The target is a MoaD/ThiS family protein from a Desulfurococcaceae archaeon.

Target sequence: MVVVRLHGVLKEEVGLKELEVDGANLGEVLQKLPDKAREILRKYSKYLVFLVSGRVVYDTGTPLKPEDVVDVTLFVGGGST

Starting nanobody, numbered sequentially along the chain: QVQLVETGGGLVQAGGSLRLSCAASGNTSGIIVTGWFRQAPGKQRELVAAIYSDGHIKYADSVKGRFTISRDNTKGSVYLQMNSLKPEDTAVYYCAALSLSGSGYLRQYWGRGTQVTVSS

Predicted starting complex, target first:
């Protein structure tokens, strides 16, 4: 089980800070997220930033180990300070 | 805390060039992406270019081939070289950085902005 952490507006809209998901790589983990989480990530897809254990990742084929943490956040130009 | 300071804005004729600089200070060790956003009057703030800690780079389609983002690893400064400027590039340009704390919290920081005005 890999831990997926949601940040900022992603956390607020999904309503969960953390999810545990089975997957051998980032793509599998993302596909196995609950429907609400997947919908919210799709909504913000152009702005997503993924981290695997603190390192930025772009490749959905990136392999994951059970001890890895996937952080999902946004890099956006929102109107807040 | 991270403080970002932009320099290099100004008035330039269409077809000209400017180089923006973003200096970061404070607790900068957690920065994972630094980038440039711009906001024209009456428009939303939009991403222009970003450089990630692993060296990956993104550009908005409207600036590809004209703008170049880079980082000076010695100084830790991030630059935006803007060539072939158009009146449509007129905006306040903001430096922004996304930082990961040791406790796993992510936070985005903003500079005060620098005005770029491109006259025809």
């Amino acid at each position: 089980m890999v831990v997926v952490r949601l940040h900022g507006v992603l956390k607020e809209e999904v309503g969960l800070k953390e999810l545990e998901v089975d997957g051998a790589n980032l793509g599998e983990v993302l596909q196995k997220l609950p429907d609400k989480a997947r919908e919210i990530l799709r909504k913000y897809s152009k702005y997503l930033v993924f981290l695997v254990s603190g390192r930025v990742v772009y490749d959905t084929g990136t392999p994951l180990k059970p001890e890895d943490v996937v952080d999902v956040t946004l890099f956006v130009g929102g109107g807040s300070t | 805390q991270v403080q970002l300071v932009e320099t290099g804005g100004g008035l330039v004729q269409a077809g000209g060039s400017l180089r923006l600089s973003c200096a970061a200070s404070g607790n900068t060790s957690g920065i994972i992406v630094t980038g440039w956003f711009r906001q024209a009057p009456g428009k939303q703030r939009e991403l222009v270019a970003a450089i990630y800690s692993d060296g990956h780079i993104k550009y908005a389609d409207s600036v590809k081939g004209r703008f170049t983002i880079s980082r000076d690893n010695t100084k830790g400064s991030v630059y935006l070289q803007m060539n072939s400027l158009k009146p449509e590039d007129t905006a306040v340009y903001y430096c922004a950085a996304l930082s990961l704390s040791g406790s796993g919290y992510l936070r985005q920081y903003w500079g005060r902005g620098t005005q770029v005005t491109v006259s025809s």

Every structure and every effect on binding described here is a computational prediction, not a measurement.

## Candidate 1: I32V and L100W

Under I32V and L100W, predicted affinity for the target goes up sharply. In CDR1, V32 keeps the isoleucine's contacts with target L51 and V56. In CDR3, L100 only grazes target L51 and G54, whereas W100 lies against target H7, L51 and D71. The broad indole probably covers surface that leucine cannot reach, though neither change is tested alone. Both go into the working design.

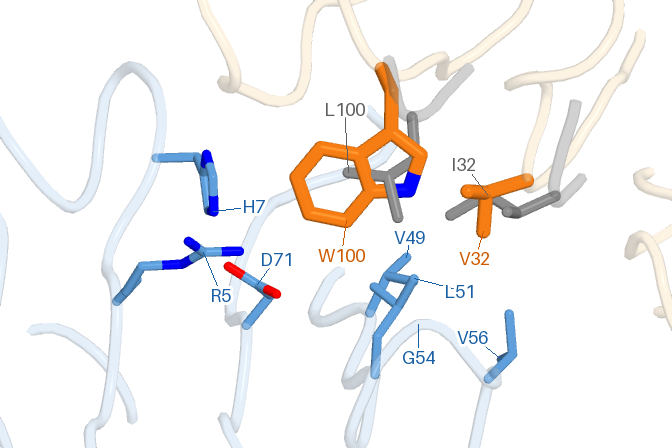
I32V and L100W near target H7, L51, V56 and D71, with old side chains gray, new ones orange and target residues blue. Dashes in these pictures mark polar contacts in a single prediction; the description keeps to bonds found in a majority of the models.

## Candidate 2: V32I and L98Y

With V32I and L98Y, predicted binding drops steeply. Restoring I32 leaves that position's contacts unchanged. In CDR3, L98 sits against target V49, T73 and F75; tyrosine keeps F75 but trades the other two for L74, hydrogen bonding to its backbone. Binder D54 also loses target Y58. New polar contacts form elsewhere, so the ring may be pushing the interface into a poorer arrangement.

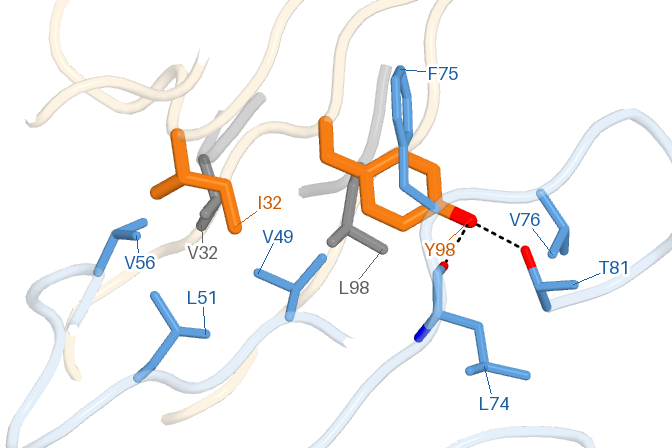
L98Y and V32I with target V49, L51, V56, L74 and F75.

## Candidate 3: Y52V and Q108R

The Y52V and Q108R variant should bind much less tightly than the working design. In CDR2, Y52 spans target V49, V56 and Y58, and the shorter valine misses V49. In CDR3, arginine still touches target F75, but the backbone hydrogen bond moves from target V76 to F75. Framework residues F37 and R45 both lose target G77. Either change could be responsible.

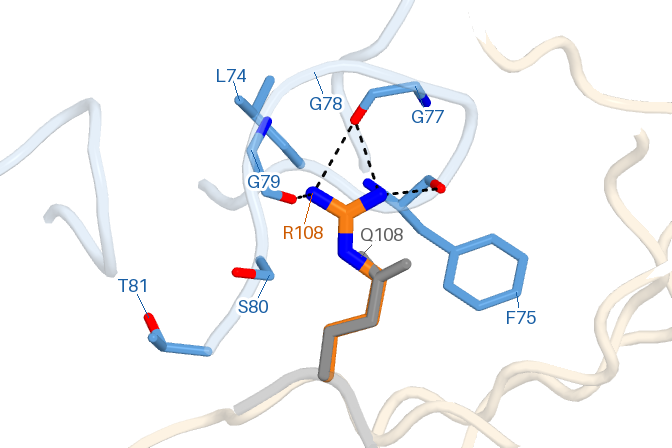
Q108R beside the target segment that includes F75 and G77.

## Candidate 4: G35S

Introduced into this binder, G35S is a major predicted setback. G35, in CDR1, hardly meets target F75. Serine does touch the ring, but binder L47 and A50 lose it, and F37 loses target G77. The likely lesson is that glycine leaves a hollow for F75, and even a small side chain stops the ring from seating properly.

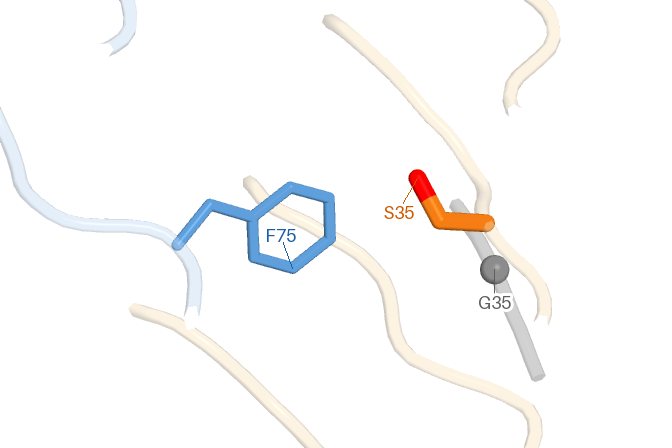
G35S next to target F75.

## Candidate 5: H56V and S99A

H56V and S99A together yield a tighter binder in the prediction. CDR2 position 56 rests on target Y58 as either histidine or valine, and CDR3 position 99 has no lasting target contact in either form. Valine may be a better nonpolar partner for the ring, but the contacts don't explain the gain. Both changes join the working design.

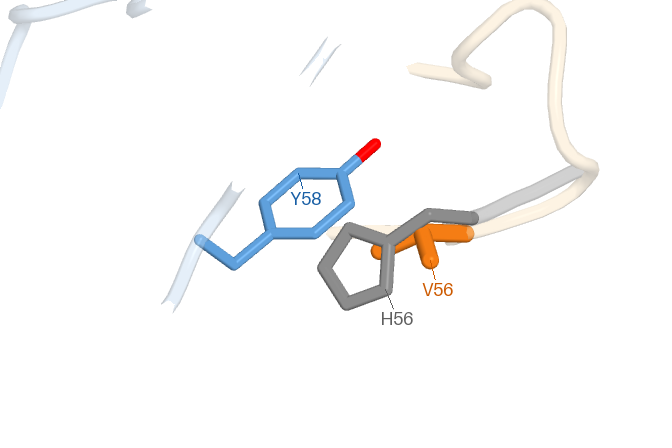
H56V beside target Y58.

## Candidate 6: G104R and L106A

Under G104R and L106A, computed affinity falls a long way. Position 104 in CDR3 only brushes target H7, before and after. L106 lies against target H7 and T73 and makes a backbone hydrogen bond to H7, while alanine keeps only T73. Leucine's bulk may hold the loop where that bond can form, although replacing the flexible glycine could also disturb it.

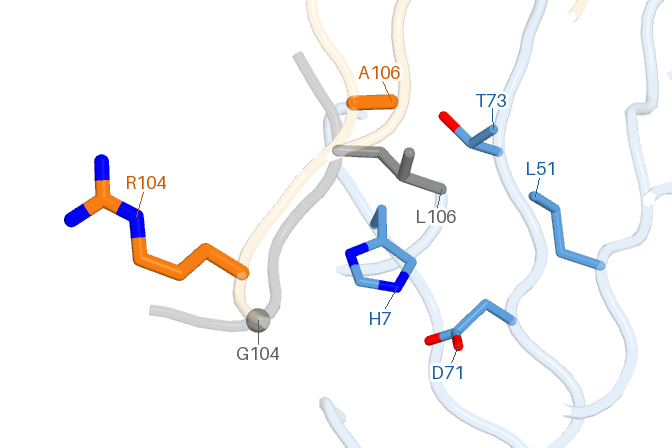
L106A and G104R near target H7 and T73.

## Candidate 7: D54G

For D54G, the predicted direction of binding is steeply downward. D54, in CDR2, both leans on target Y58 and hydrogen bonds to it, and glycine scarcely reaches it. A new hydrogen bond from binder Y105 to target K17 doesn't compensate. As a lone change, this points to the value of the aspartate, whose carboxylate is a natural partner for a tyrosine hydroxyl.

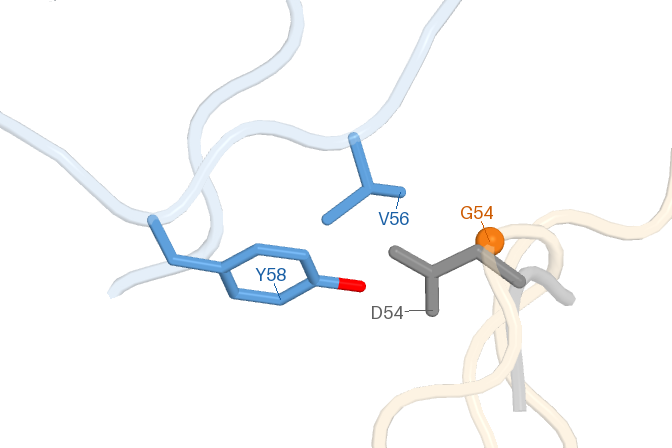
D54G near target V56 and Y58.

## Candidate 8: Y105S and L106Q

The Y105S and L106Q variant is expected to bind far more weakly than the working design. Serine gives up Y105's faint contact with target H7. Glutamine hydrogen bonds to target T73 but loses leucine's nonpolar contacts and the backbone bond to H7. As in candidate 6, binder D54 loses its bond to target Y58 and L98 loses target T73. Removing L106 is the common factor and the likelier cause.

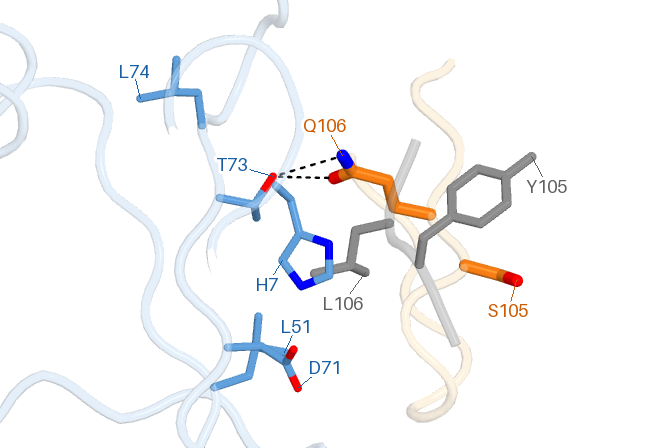
L106Q and Y105S near target H7 and T73.

## Candidate 9: G35L and D54V

G35L with D54V is a severe setback for predicted binding. The complex has no reliable modelled arrangement, so new contacts can't be read. Leucine would plausibly crowd target F75, and valine's side chain cannot hydrogen bond to target Y58.

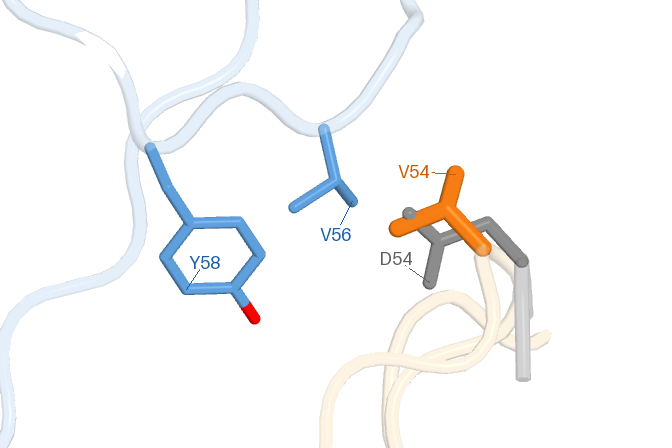
D54V near target V56 and Y58.

## Candidate 10: V33A and G35D

V33A and G35D yield a much looser predicted binder, again with no trustworthy placement on the target. In the working design, V33 in CDR1 touches target F75. Alanine would offer the ring less surface, and aspartate would put a charge in the nonpolar hollow around it.

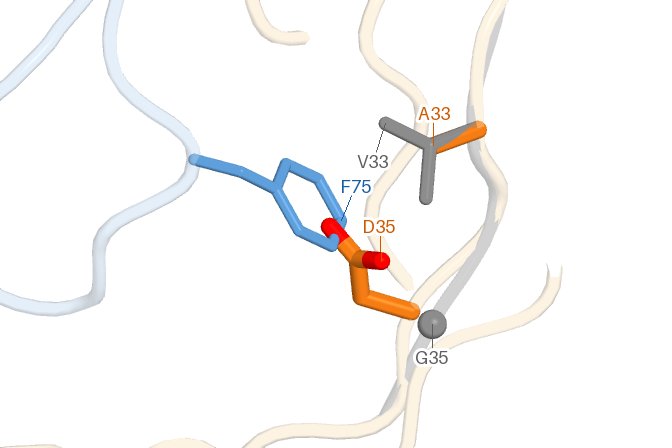
V33A and G35D near target F75, with the variant laid onto the earlier design's pose.

## Candidate 11: Y105E

Under Y105E, predicted affinity goes up. The CDR3 tyrosine only skims target H7, whereas glutamate forms a salt bridge with K11 on a target helix. Nothing else is gained or lost, so the charge pair is the likely reason. E105 stays in the working design.

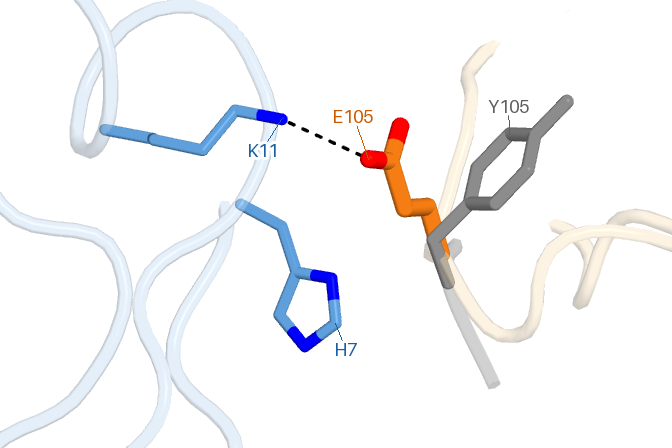
Y105E with target H7 and K11.

## Candidate 12: S53G and L98P

With S53G and L98P, computed binding moves downward. Glycine drops the marginal contact between CDR2 residue S53 and target V56. Proline keeps target F75 but loses V49 and T73, and binder A96 slips off F75. Shorter reach at 98 is a plausible cause, though both changes also alter backbone flexibility.

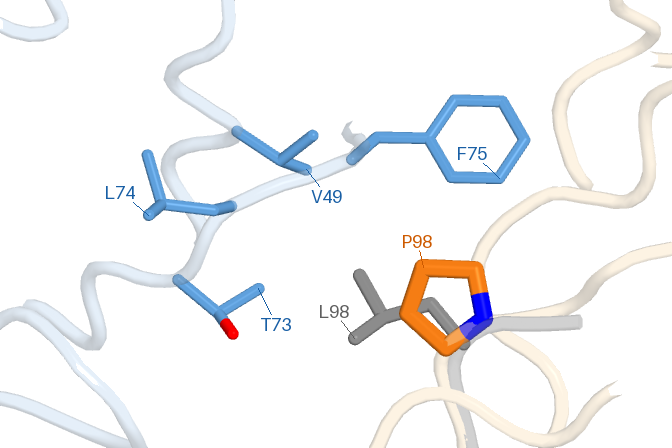
L98P with target V49, T73 and F75.

## Candidate 13: G35Y and L106F

The G35Y and L106F variant should bind far less tightly than the working design. Y35 meets target F75, but binder V33 and L47 lose that ring and F37 loses target V76, resembling the disruption from G35S. F106 adds target L51 and D71 to H7 and T73, yet lacks the backbone bond to H7. With position 35 filled, phenylalanine's own effect can't be judged.

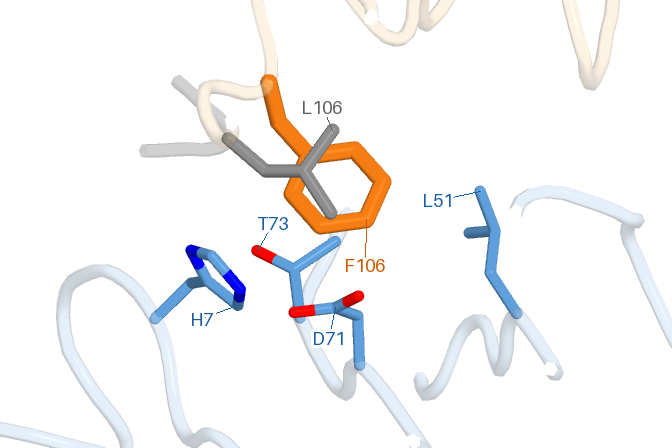
L106F with target H7, L51, D71 and T73.

## Candidate 14: G35L and Y52R

Introduced together, G35L and Y52R are a large predicted setback. The binder shifts on the target: L35 touches target F75, while V33 loses it and F37 loses target V76 and G77. R52 keeps target V56 and Y58 and hydrogen bonds to the V56 backbone, but loses V49 and comes close to target R55. Crowding and repulsion between the arginines may both contribute.

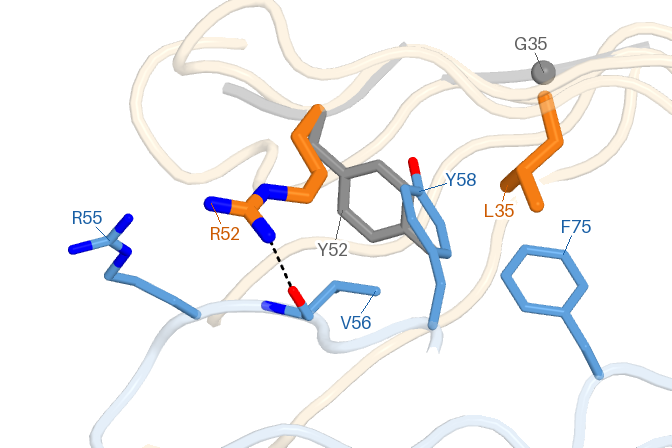
Y52R and G35L with target R55, V56, Y58 and F75, with the old binder laid onto the new pose.

## Candidate 15: V33T and L98A

V33T and L98A yield a looser binder in the prediction. Threonine, shaped much like valine, still touches target F75. So does A98, but like proline it misses target V49 and T73, and binder Y52 also loses target V56. Leucine's reach again seems useful, although the added polarity at 33 may share the blame.

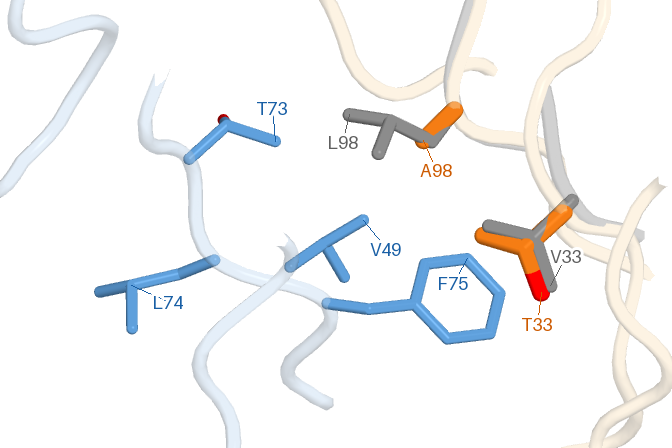
L98A and V33T with target V49, T73 and F75.

## Candidate 16: D54Y

Under D54Y, expected affinity goes down. Tyrosine lies against target R55, giving up the aspartate's contact and hydrogen bond with target Y58. The penalty is smaller than for glycine, perhaps because the new contact partly offsets the loss.

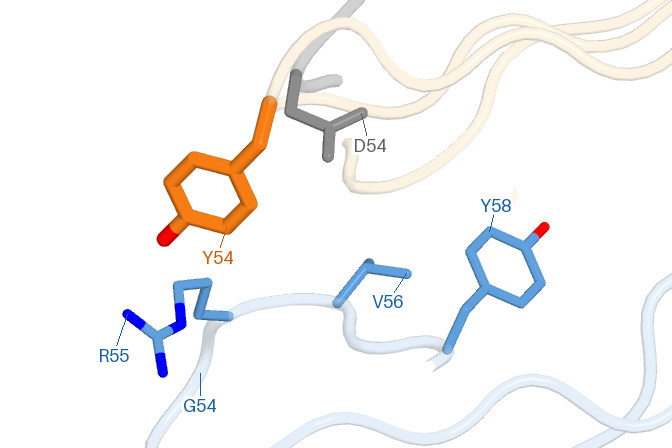
D54Y with target R55 and Y58.

## Candidate 17: A96S and W100Y

With A96S and W100Y, predicted binding holds about steady. In CDR3, serine touches target F75 just as alanine does. Y100 keeps target L51 and D71, swaps H7 for G54, and adds a hydrogen bond to D71. Either large aromatic appears workable here, unless the two changes are cancelling out. The working design keeps A96 and W100.

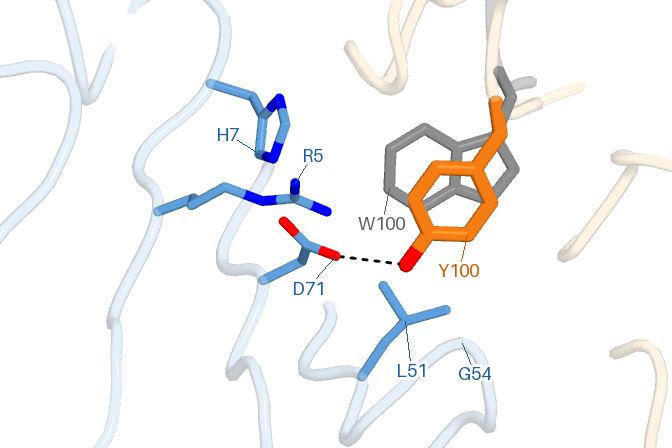
W100Y with target H7, L51, G54 and D71.

## Candidate 18: V33F and L98I

The V33F and L98I variant should bind much more weakly than the working design. Both positions keep their partners: target F75 for F33, and target V49, T73 and F75 for I98. However, binder L47 loses target F75, F37 loses target V76, and D54 no longer leans on target Y58. The larger F33 may wedge the surfaces apart, though isoleucine's different branching could matter too.

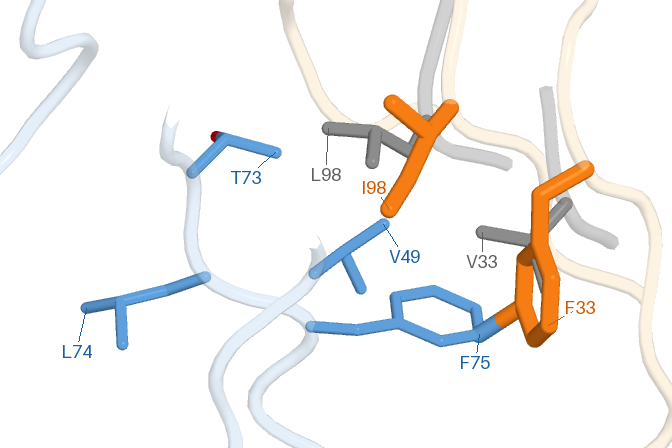
L98I and V33F with target V49, T73 and F75.

## Candidate 19: V33S and A50Y

V33S with A50Y is a heavy setback for predicted binding. S33 has only a glancing contact with target F75, while tyrosine at CDR2 position 50 presses on the ring that alanine only brushes. Binder L47 loses F75, and D54 again stops leaning on target Y58. Thinning one wall of the hollow while thickening another probably spoils the fit.

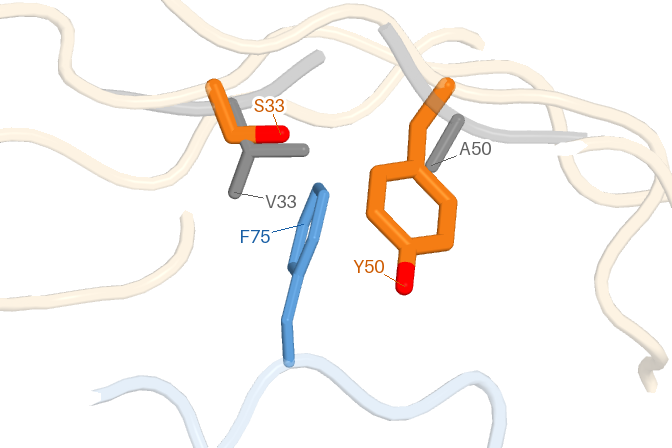
V33S and A50Y around target F75.

## What this target wants

The best design overall is candidate 11, which carries I32V, H56V, S99A, L100W and Y105E. It has a confidently modelled interface and is predicted to bind far better than the starting nanobody.

Final sequence: QVQLVETGGGLVQAGGSLRLSCAASGNTSGIVVTGWFRQAPGKQRELVAAIYSDGVIKYADSVKGRFTISRDNTKGSVYLQMNSLKPEDTAVYYCAALAWSGSGELRQYWGRGTQVTVSS

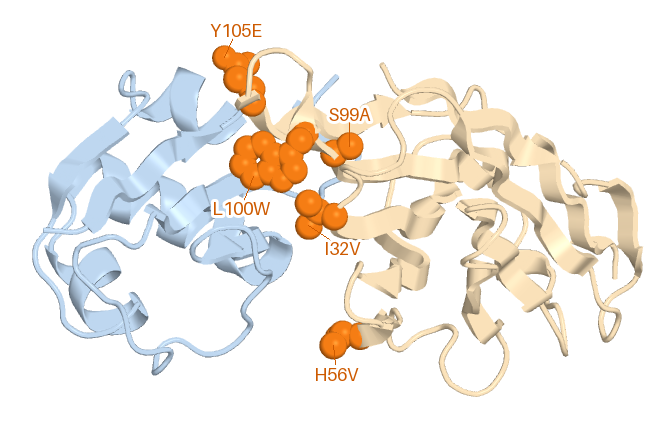
The whole final complex, with the target pale blue, the binder pale orange and side chains that differ from the start as orange spheres.

The predictions favor a snug, mostly nonpolar hollow for target F75, lined by binder V33, F37, L47, A96, L98 and Q108. Glycine at 35 appears to leave the necessary room, and every variant that fills it fares much worse. Valine at 33 and alanine at 50 look preferable to aromatics, though that evidence comes from paired changes. Next door, binder F37, R45 and W110 meet target G77, and Q108 hydrogen bonds to the target V76 backbone.

Along the target's strands, the predictions favor leucine at 98 to reach V49 and T73, a large aromatic at 100 over L51 and D71, and leucine at 106 against H7 and T73. Target Y58 is best served by binder Y52, a hydrogen-bonding aspartate at 54 and probably valine at 56. At the edge, glutamate at 105 pairs with target K11.

The things to avoid, on these predictions, are extra bulk or charge around target F75, shorter side chains at binder positions 52, 98 and 106, loss of D54, and possibly a positive charge near target R55. A new contact is worth little if it displaces those that already seat the target.